Substitutions in a minibinder against a Strongyloidea Rep_fac_C domain-containing protein

The starting design is a 63-residue minibinder that lays two helices against a Rep_fac_C domain-containing protein from Strongyloidea, possibly a single domain of it.

Target sequence: MKRIELQVNYDDEGLNALLFTAQGDMRQALNNLQCTVTAYNYVSSENVLKVCDEPHPQLMANMLTLCAQQNVKEAAQIIHDFYRMGYSPEDIISNMFRVSKTVSLPEYVKMEFMKEIGLCHMRISEGLSSLLQLSGLVAKLCAVETK

Starting design: PSEAMKKLYKKLYERNLSHRKEILSLTEKSVGGTPGGKKAIKEHKEAIEELKEDWKEIEKEIN

The predicted pose of the binder on its target:
Amino acid sequence: MKRIELQVNYDDEGLNALLFTAQGDMRQALNNLQCTVTAYNYVSSENVLKVCDEPHPQLMANMLTLCAQQNVKEAAQIIHDFYRMGYSPEDIISNMFRVSKTVSLPEYVKMEFMKEIGLCHMRISEGLSSLLQLSGLVAKLCAVETK
Amino acid sequence: PSEAMKKLYKKLYERNLSHRKEILSLTEKSVGGTPGGKKAIKEHKEAIEELKEDWKEIEKEIN
């Protein structure tokens, strides 16, 4: 008896990326899984993020950590890098908020960051969508007292 | 979807559920005795039940 089954190749980071990008929506996670398999025949974090047109969450986590270290210059450079990659200010701020919930920083710092990110998101949604808004946000995040 | 794909769908669901249960457990252990903690626990439990219900519907669709 001959049976031929298609194999689907994946790794743990790919599955985690599917859950990250779907933000708890199981149906969206499965749609993205199917698209990733169709496009690349391997479910890795890199391939999932390409399908979802999402910047890698570690890059944004690095930016937030630099803000907590009060390194304005390097944090701002990361925001400019996102912009140069073609991401809109709205894409950047949305990614930043999602990453801020899980970044490895003290809870009070994360709460203050999420507050400032939310206020900036609102200004961008109201039509003040510019790199200047994001530059001002970086300055505000770097000004948050850390211990 | 193929049988291999259905297995991966289920694996992804199980990983999602496990992650949510872990968060709930950590929330219970850390803040379970506070009013804010009780609210967070309720929200995590509701999210788990929503995930289970979503999966039941998806499972019907793919079988």

On the binder's first helix, M5, L8, Y9 and L12 cover a hydrophobic surface that includes target V8, L15, L19, L30 and L33, while R15 forms a salt bridge with target D12. On the second, L51 and I58 meet target M26, and E61 pairs with target R27.

All structures and effects on binding here come from computational predictions of the complex, not from measurement. Each round alters the parent sequence, the best design so far. Residues belong to the binder unless marked as the target's.

1. What do N16D and L26N do on the first helix? Result: Predicted binding is improved, and both enter the parent sequence. D16 keeps asparagine's contact with target L19 and adds target M26, against which L12 and Y13 stop packing. Position 26 has no stable contact either way, suggesting that D16 matters more, though neither substitution is tested alone.

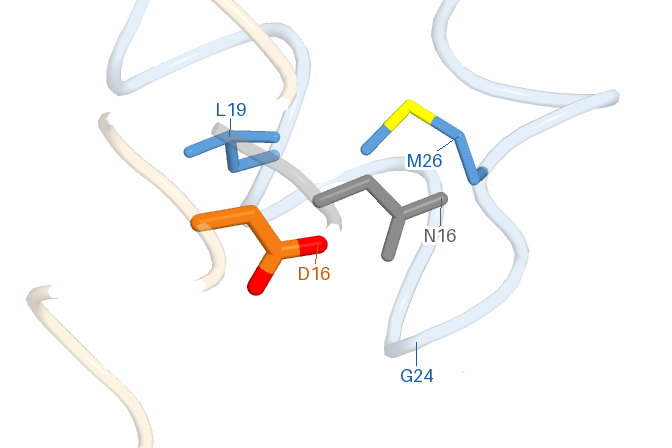
N16D is shown with target L19, G24 and M26, with the old side chain gray, the new one orange and target residues blue. Here and below, any dashes link polar atoms that lie close in one sampled model; the text counts only contacts that most of the models share.

2. How does shortening two second-helix residues, L51A and E61D, turn out? Result: Predicted binding is essentially unchanged, so the parent stays. Aspartate preserves the salt bridge to target R27. Position 51 lets go of target M26 and R20 loses its hydrogen bond to the backbone of target G24, so both contacts seem dispensable here.

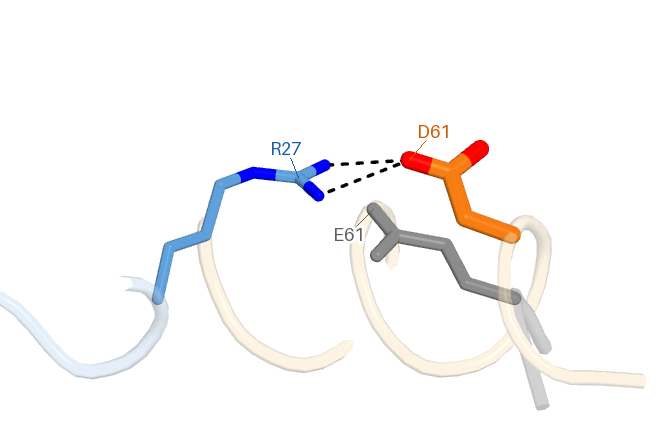
E61D appears beside target R27.

3. What follows from K39D with E61V? Result: The design ranks worse. Position 39 makes no lasting contact in either form. Valine has no charge to offer target R27, making the lost salt bridge the likelier cause.

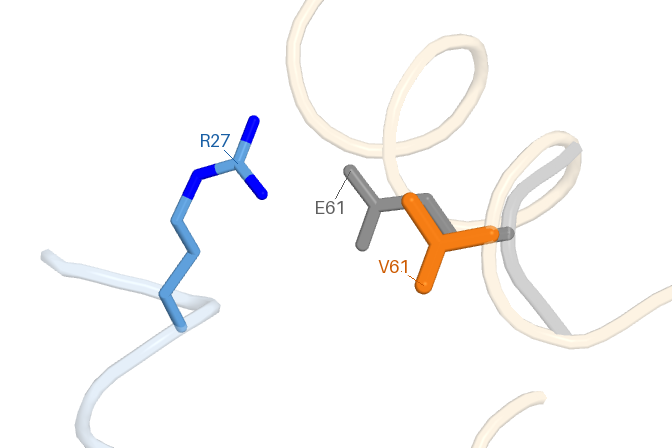
E61V is drawn with target R27.

4. What about Y13I together with E61Y? Result: The modelled interaction gets much weaker. I13 rests against target M26, which tyrosine only grazed, and V31 gains a contact, but D16 leaves target M26. Position 61 again loses its bridge to target R27, which probably explains part of the drop.

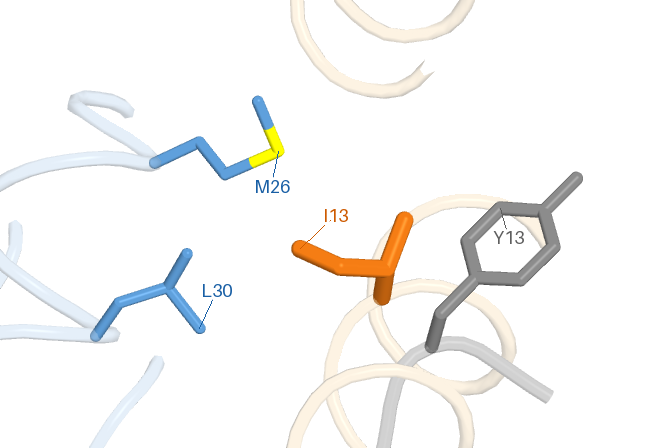
Y13I is shown near target M26 and L30.

5. How do the aromatic substitutions L12F and K39W fare? Result: Predicted binding is sharply reduced, and the binder cannot be placed reliably. In the parent, L12 nestles among target L15, L18, L19 and A29, while K39 has no regular partner. Phenylalanine may be too bulky for that pocket.

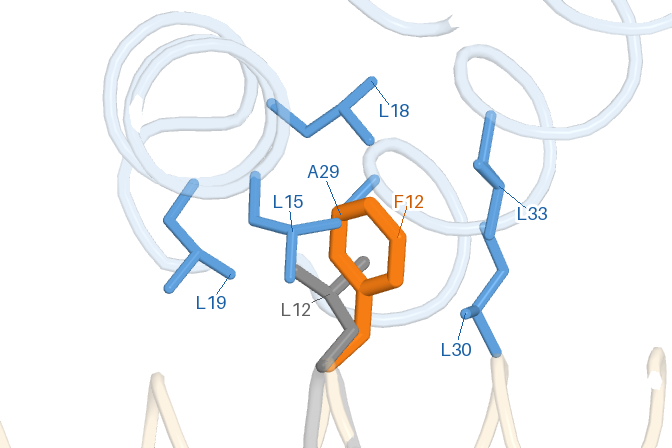
L12F, overlaid on the parent's pose, is shown among target L15, L18, L19 and A29.

6. What happens with L12V and R15L? Result: The design ranks about level with the parent, which is retained. V12 trades leucine's contacts for target L30, and Y13 regains target M26. Leucine at 15 gives up arginine's bonds to target D12 and N16 but still covers target L15 and L19, so hydrophobic packing may compensate.

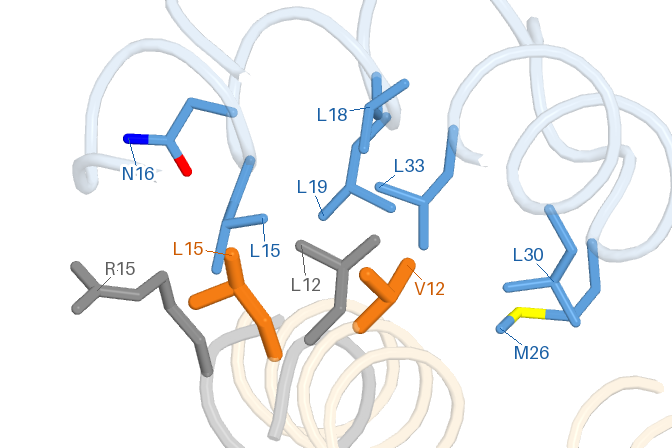
L12V and R15L appear with target L15, N16, L19 and L30.

7. Do R15S and D16M change the picture? Result: Predicted binding is weaker. M16 extends its reach to target G24 and A29, and Y13 and W55 meet target M26. However, serine keeps none of arginine's contacts, and L12 slips off target L15 and L19. Uncovering those leucines plausibly outweighs the gains.

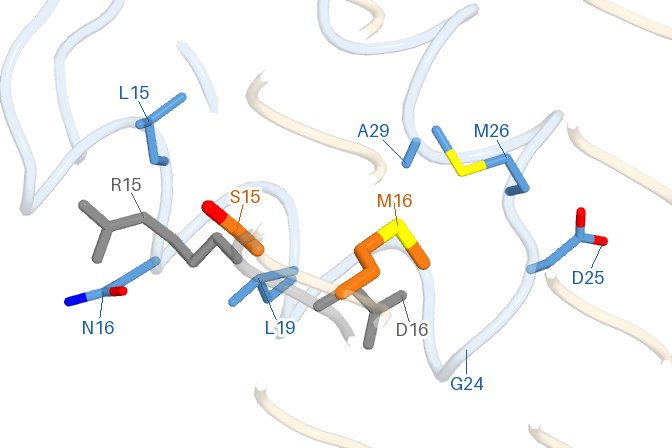
D16M and R15S are drawn with target L15, L19, G24, M26 and A29.

8. What comes of adding charges through A4E and L12K? Result: The design ranks far worse, with no dependable bound arrangement. A4 only skims target loop residues E5, L6 and V8 in the parent. The more likely problem is lysine, whose charge would be costly to bury in L12's hydrophobic pocket.

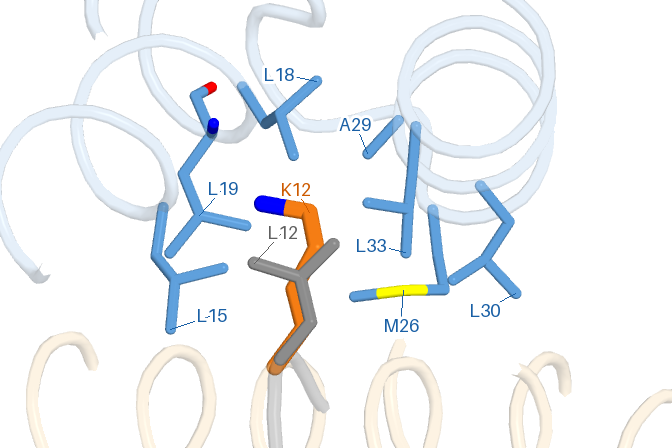
L12K, superimposed on the parent's pose, is shown amid target L15, L18, L19 and A29.

9. How does R15K perform alongside D16Q? Result: The modelled interaction weakens. Lysine retains the bonds to target D12 and N16 and the packing against target L15 and L19. Q16 loses target M26, which Y13 picks up, and R20 releases target G24. These modest shifts do not single out a cause.

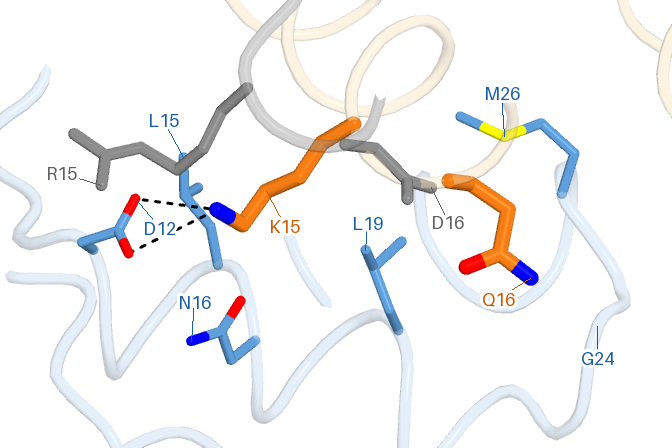
R15K and D16Q appear near target D12, N16, L19 and M26.

10. What is the effect of Y9H plus L51F? Result: The pair is expected to hurt binding greatly. H9 holds target L30 but loses target L33, and I58 parts from target L30, while F51 still meets target M26. The smaller, more polar histidine may cover these leucines poorly, though phenylalanine's bulk could contribute.

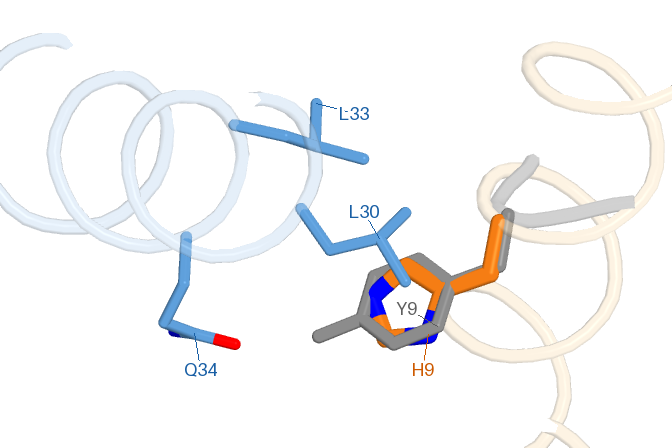
Y9H is shown with target L30, L33 and Q34.

11. Where do R15E and R20K leave the design? Result: Predicted binding is much weaker. Glutamate only brushes target L15 and L19, loses the polar bonds, and probably repels target D12. K20 also fails to keep arginine's hydrogen bond to target G24.

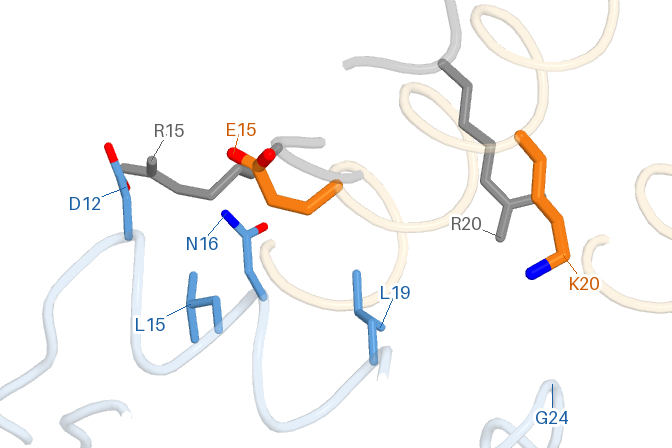
R15E and R20K are drawn with target D12, L15, N16, L19 and G24.

12. What if K11F is combined with I58D? Result: The ranking falls steeply, and no trustworthy complex emerges. In the parent, K11 lies along target Y10 and L15, and I58 against target M26, R27 and L30. A carboxylate on that largely nonpolar patch seems unfavorable, but the ring at 11 may also interfere.

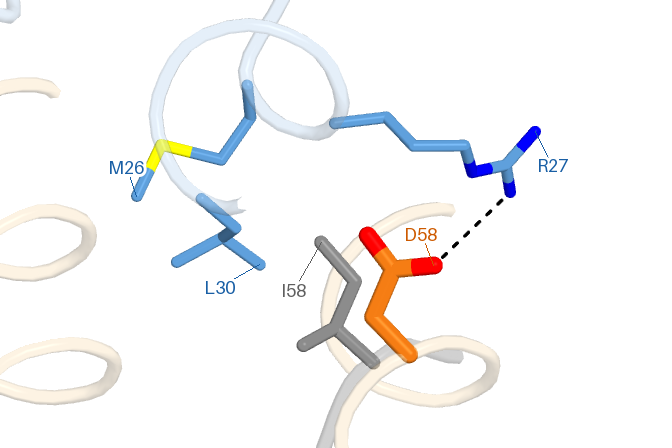
I58D appears with target M26, R27 and L30.

13. How do K11N and L51M compare with the parent? Result: Predicted binding is greatly reduced. N11 hydrogen-bonds to target Y10 but gives up lysine's packing there and on target L15. M51 leaves target M26, and R20 leaves target G24. Those last two losses are tolerated in round 2, which points tentatively to position 11.

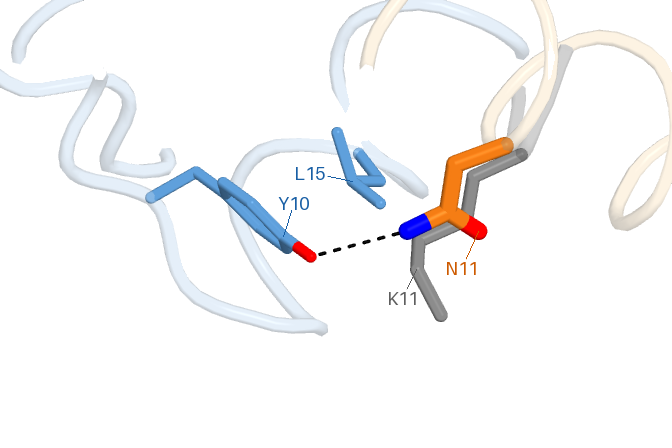
K11N is shown beside target Y10 and L15.

14. What do H19Q and D54T bring, one on each helix? Result: The modelled interaction gets stronger, and both join the parent sequence. Neither original residue has a stable contact. Q19 now hydrogen-bonds to target N16, and T54 lightly touches target M26 and R27. E57 gains a salt bridge to target R27, while I58 loses target M26. The new polar links may explain the gain, though the credit cannot be divided.

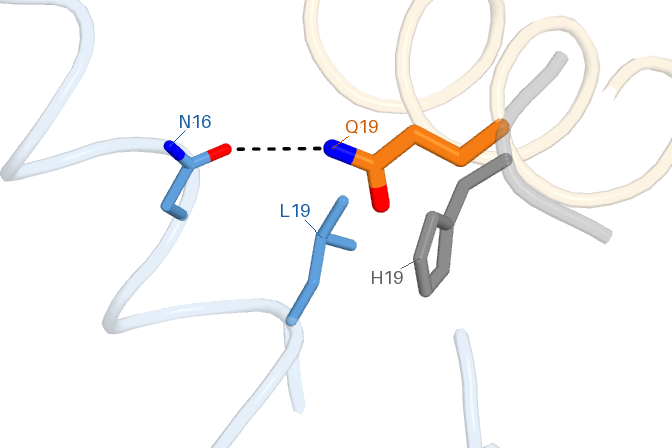
H19Q is drawn with target N16 and L19.

15. How does this parent respond to L8A and K11R? Result: Predicted binding holds about steady, and neither is kept. A8 loses target L33 but still meets target V8 and Y10. R11 preserves lysine's packing and adds a salt bridge to target D12, perhaps offsetting that loss.

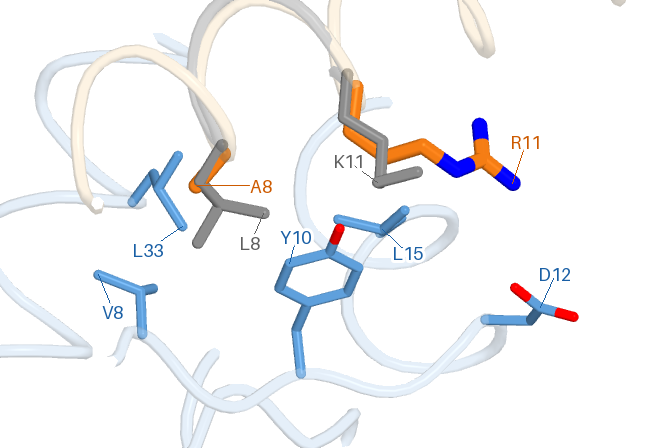
L8A and K11R appear with target V8, Y10, D12, L15 and L33.

16. What does pairing L12A with R15M do? Result: The design ranks worse. Alanine makes only glancing contact where leucine filled the pocket. M15 keeps arginine's packing without its bonds to target D12 and N16, and E3 gains a backbone hydrogen bond to target E5. Since round 6 tolerates losing arginine's bonds, the underfilled pocket is the stronger suspect.

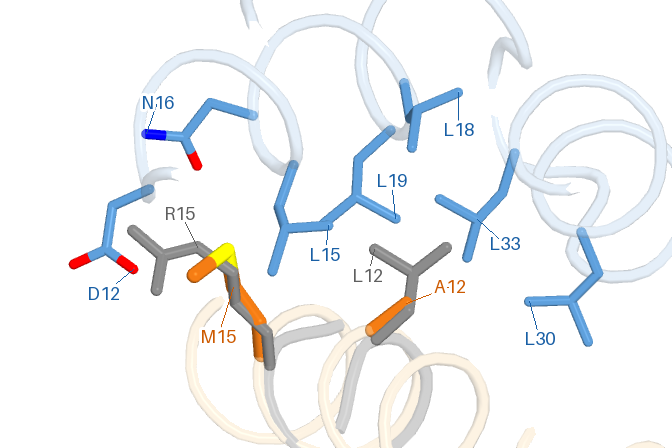
L12A and R15M are shown among target D12, L15, N16, L18 and L19.

17. What happens when A4V accompanies E61Q? Result: Predicted binding is reduced. V4 settles against target E5 and V8, and K11 hydrogen-bonds to target Y10, but M5 loses target V8 and K11 loses target L15. Neutral glutamine cannot form the salt bridge to target R27, a likely cost that echoes rounds 3 and 4.

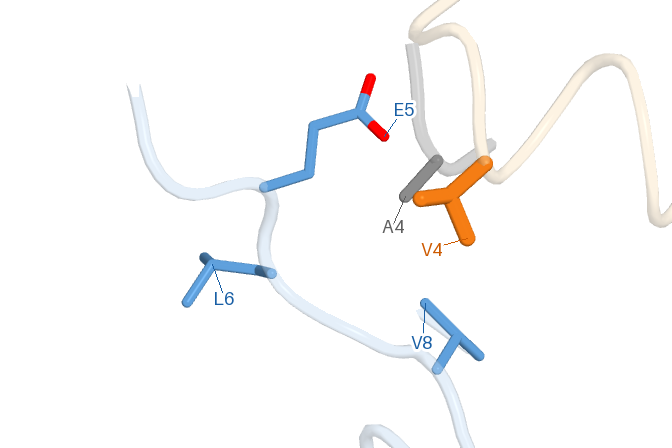
A4V is drawn near target E5, L6 and V8.

The best design comes from round 14 and carries N16D, H19Q, L26N and D54T. It ranks far better than the start, and its interface is predicted with confidence.

Final design: PSEAMKKLYKKLYERDLSQRKEILSNTEKSVGGTPGGKKAIKEHKEAIEELKETWKEIEKEIN

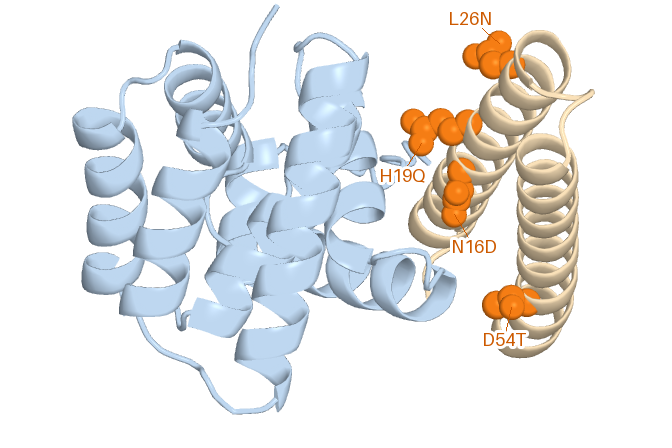
The final complex shows the target in pale blue and the binder in pale orange, with side chains that differ from the start as orange spheres.

What does this target want from a binder? The predictions favor a hydrophobic face built from M5, L8, Y9 and L12, supported by I58. Position 12 appears to need a medium aliphatic side chain, leucine or perhaps valine. Position 11 suits lysine or arginine, long enough to lie across target Y10 and L15. At 15, arginine both packs and bonds, though leucine is tolerated alongside V12.

Around that face, the predictions favor acids at 57 and 61 for target R27, Q19 for target N16, and D16 against target L19 and M26. They disfavor aromatic, charged or tiny residues at 12, serine or glutamate at 15, neutral residues at 61, and probably H9, N11 and D58. Because every substitution is tested with a partner, these preferences remain inferences.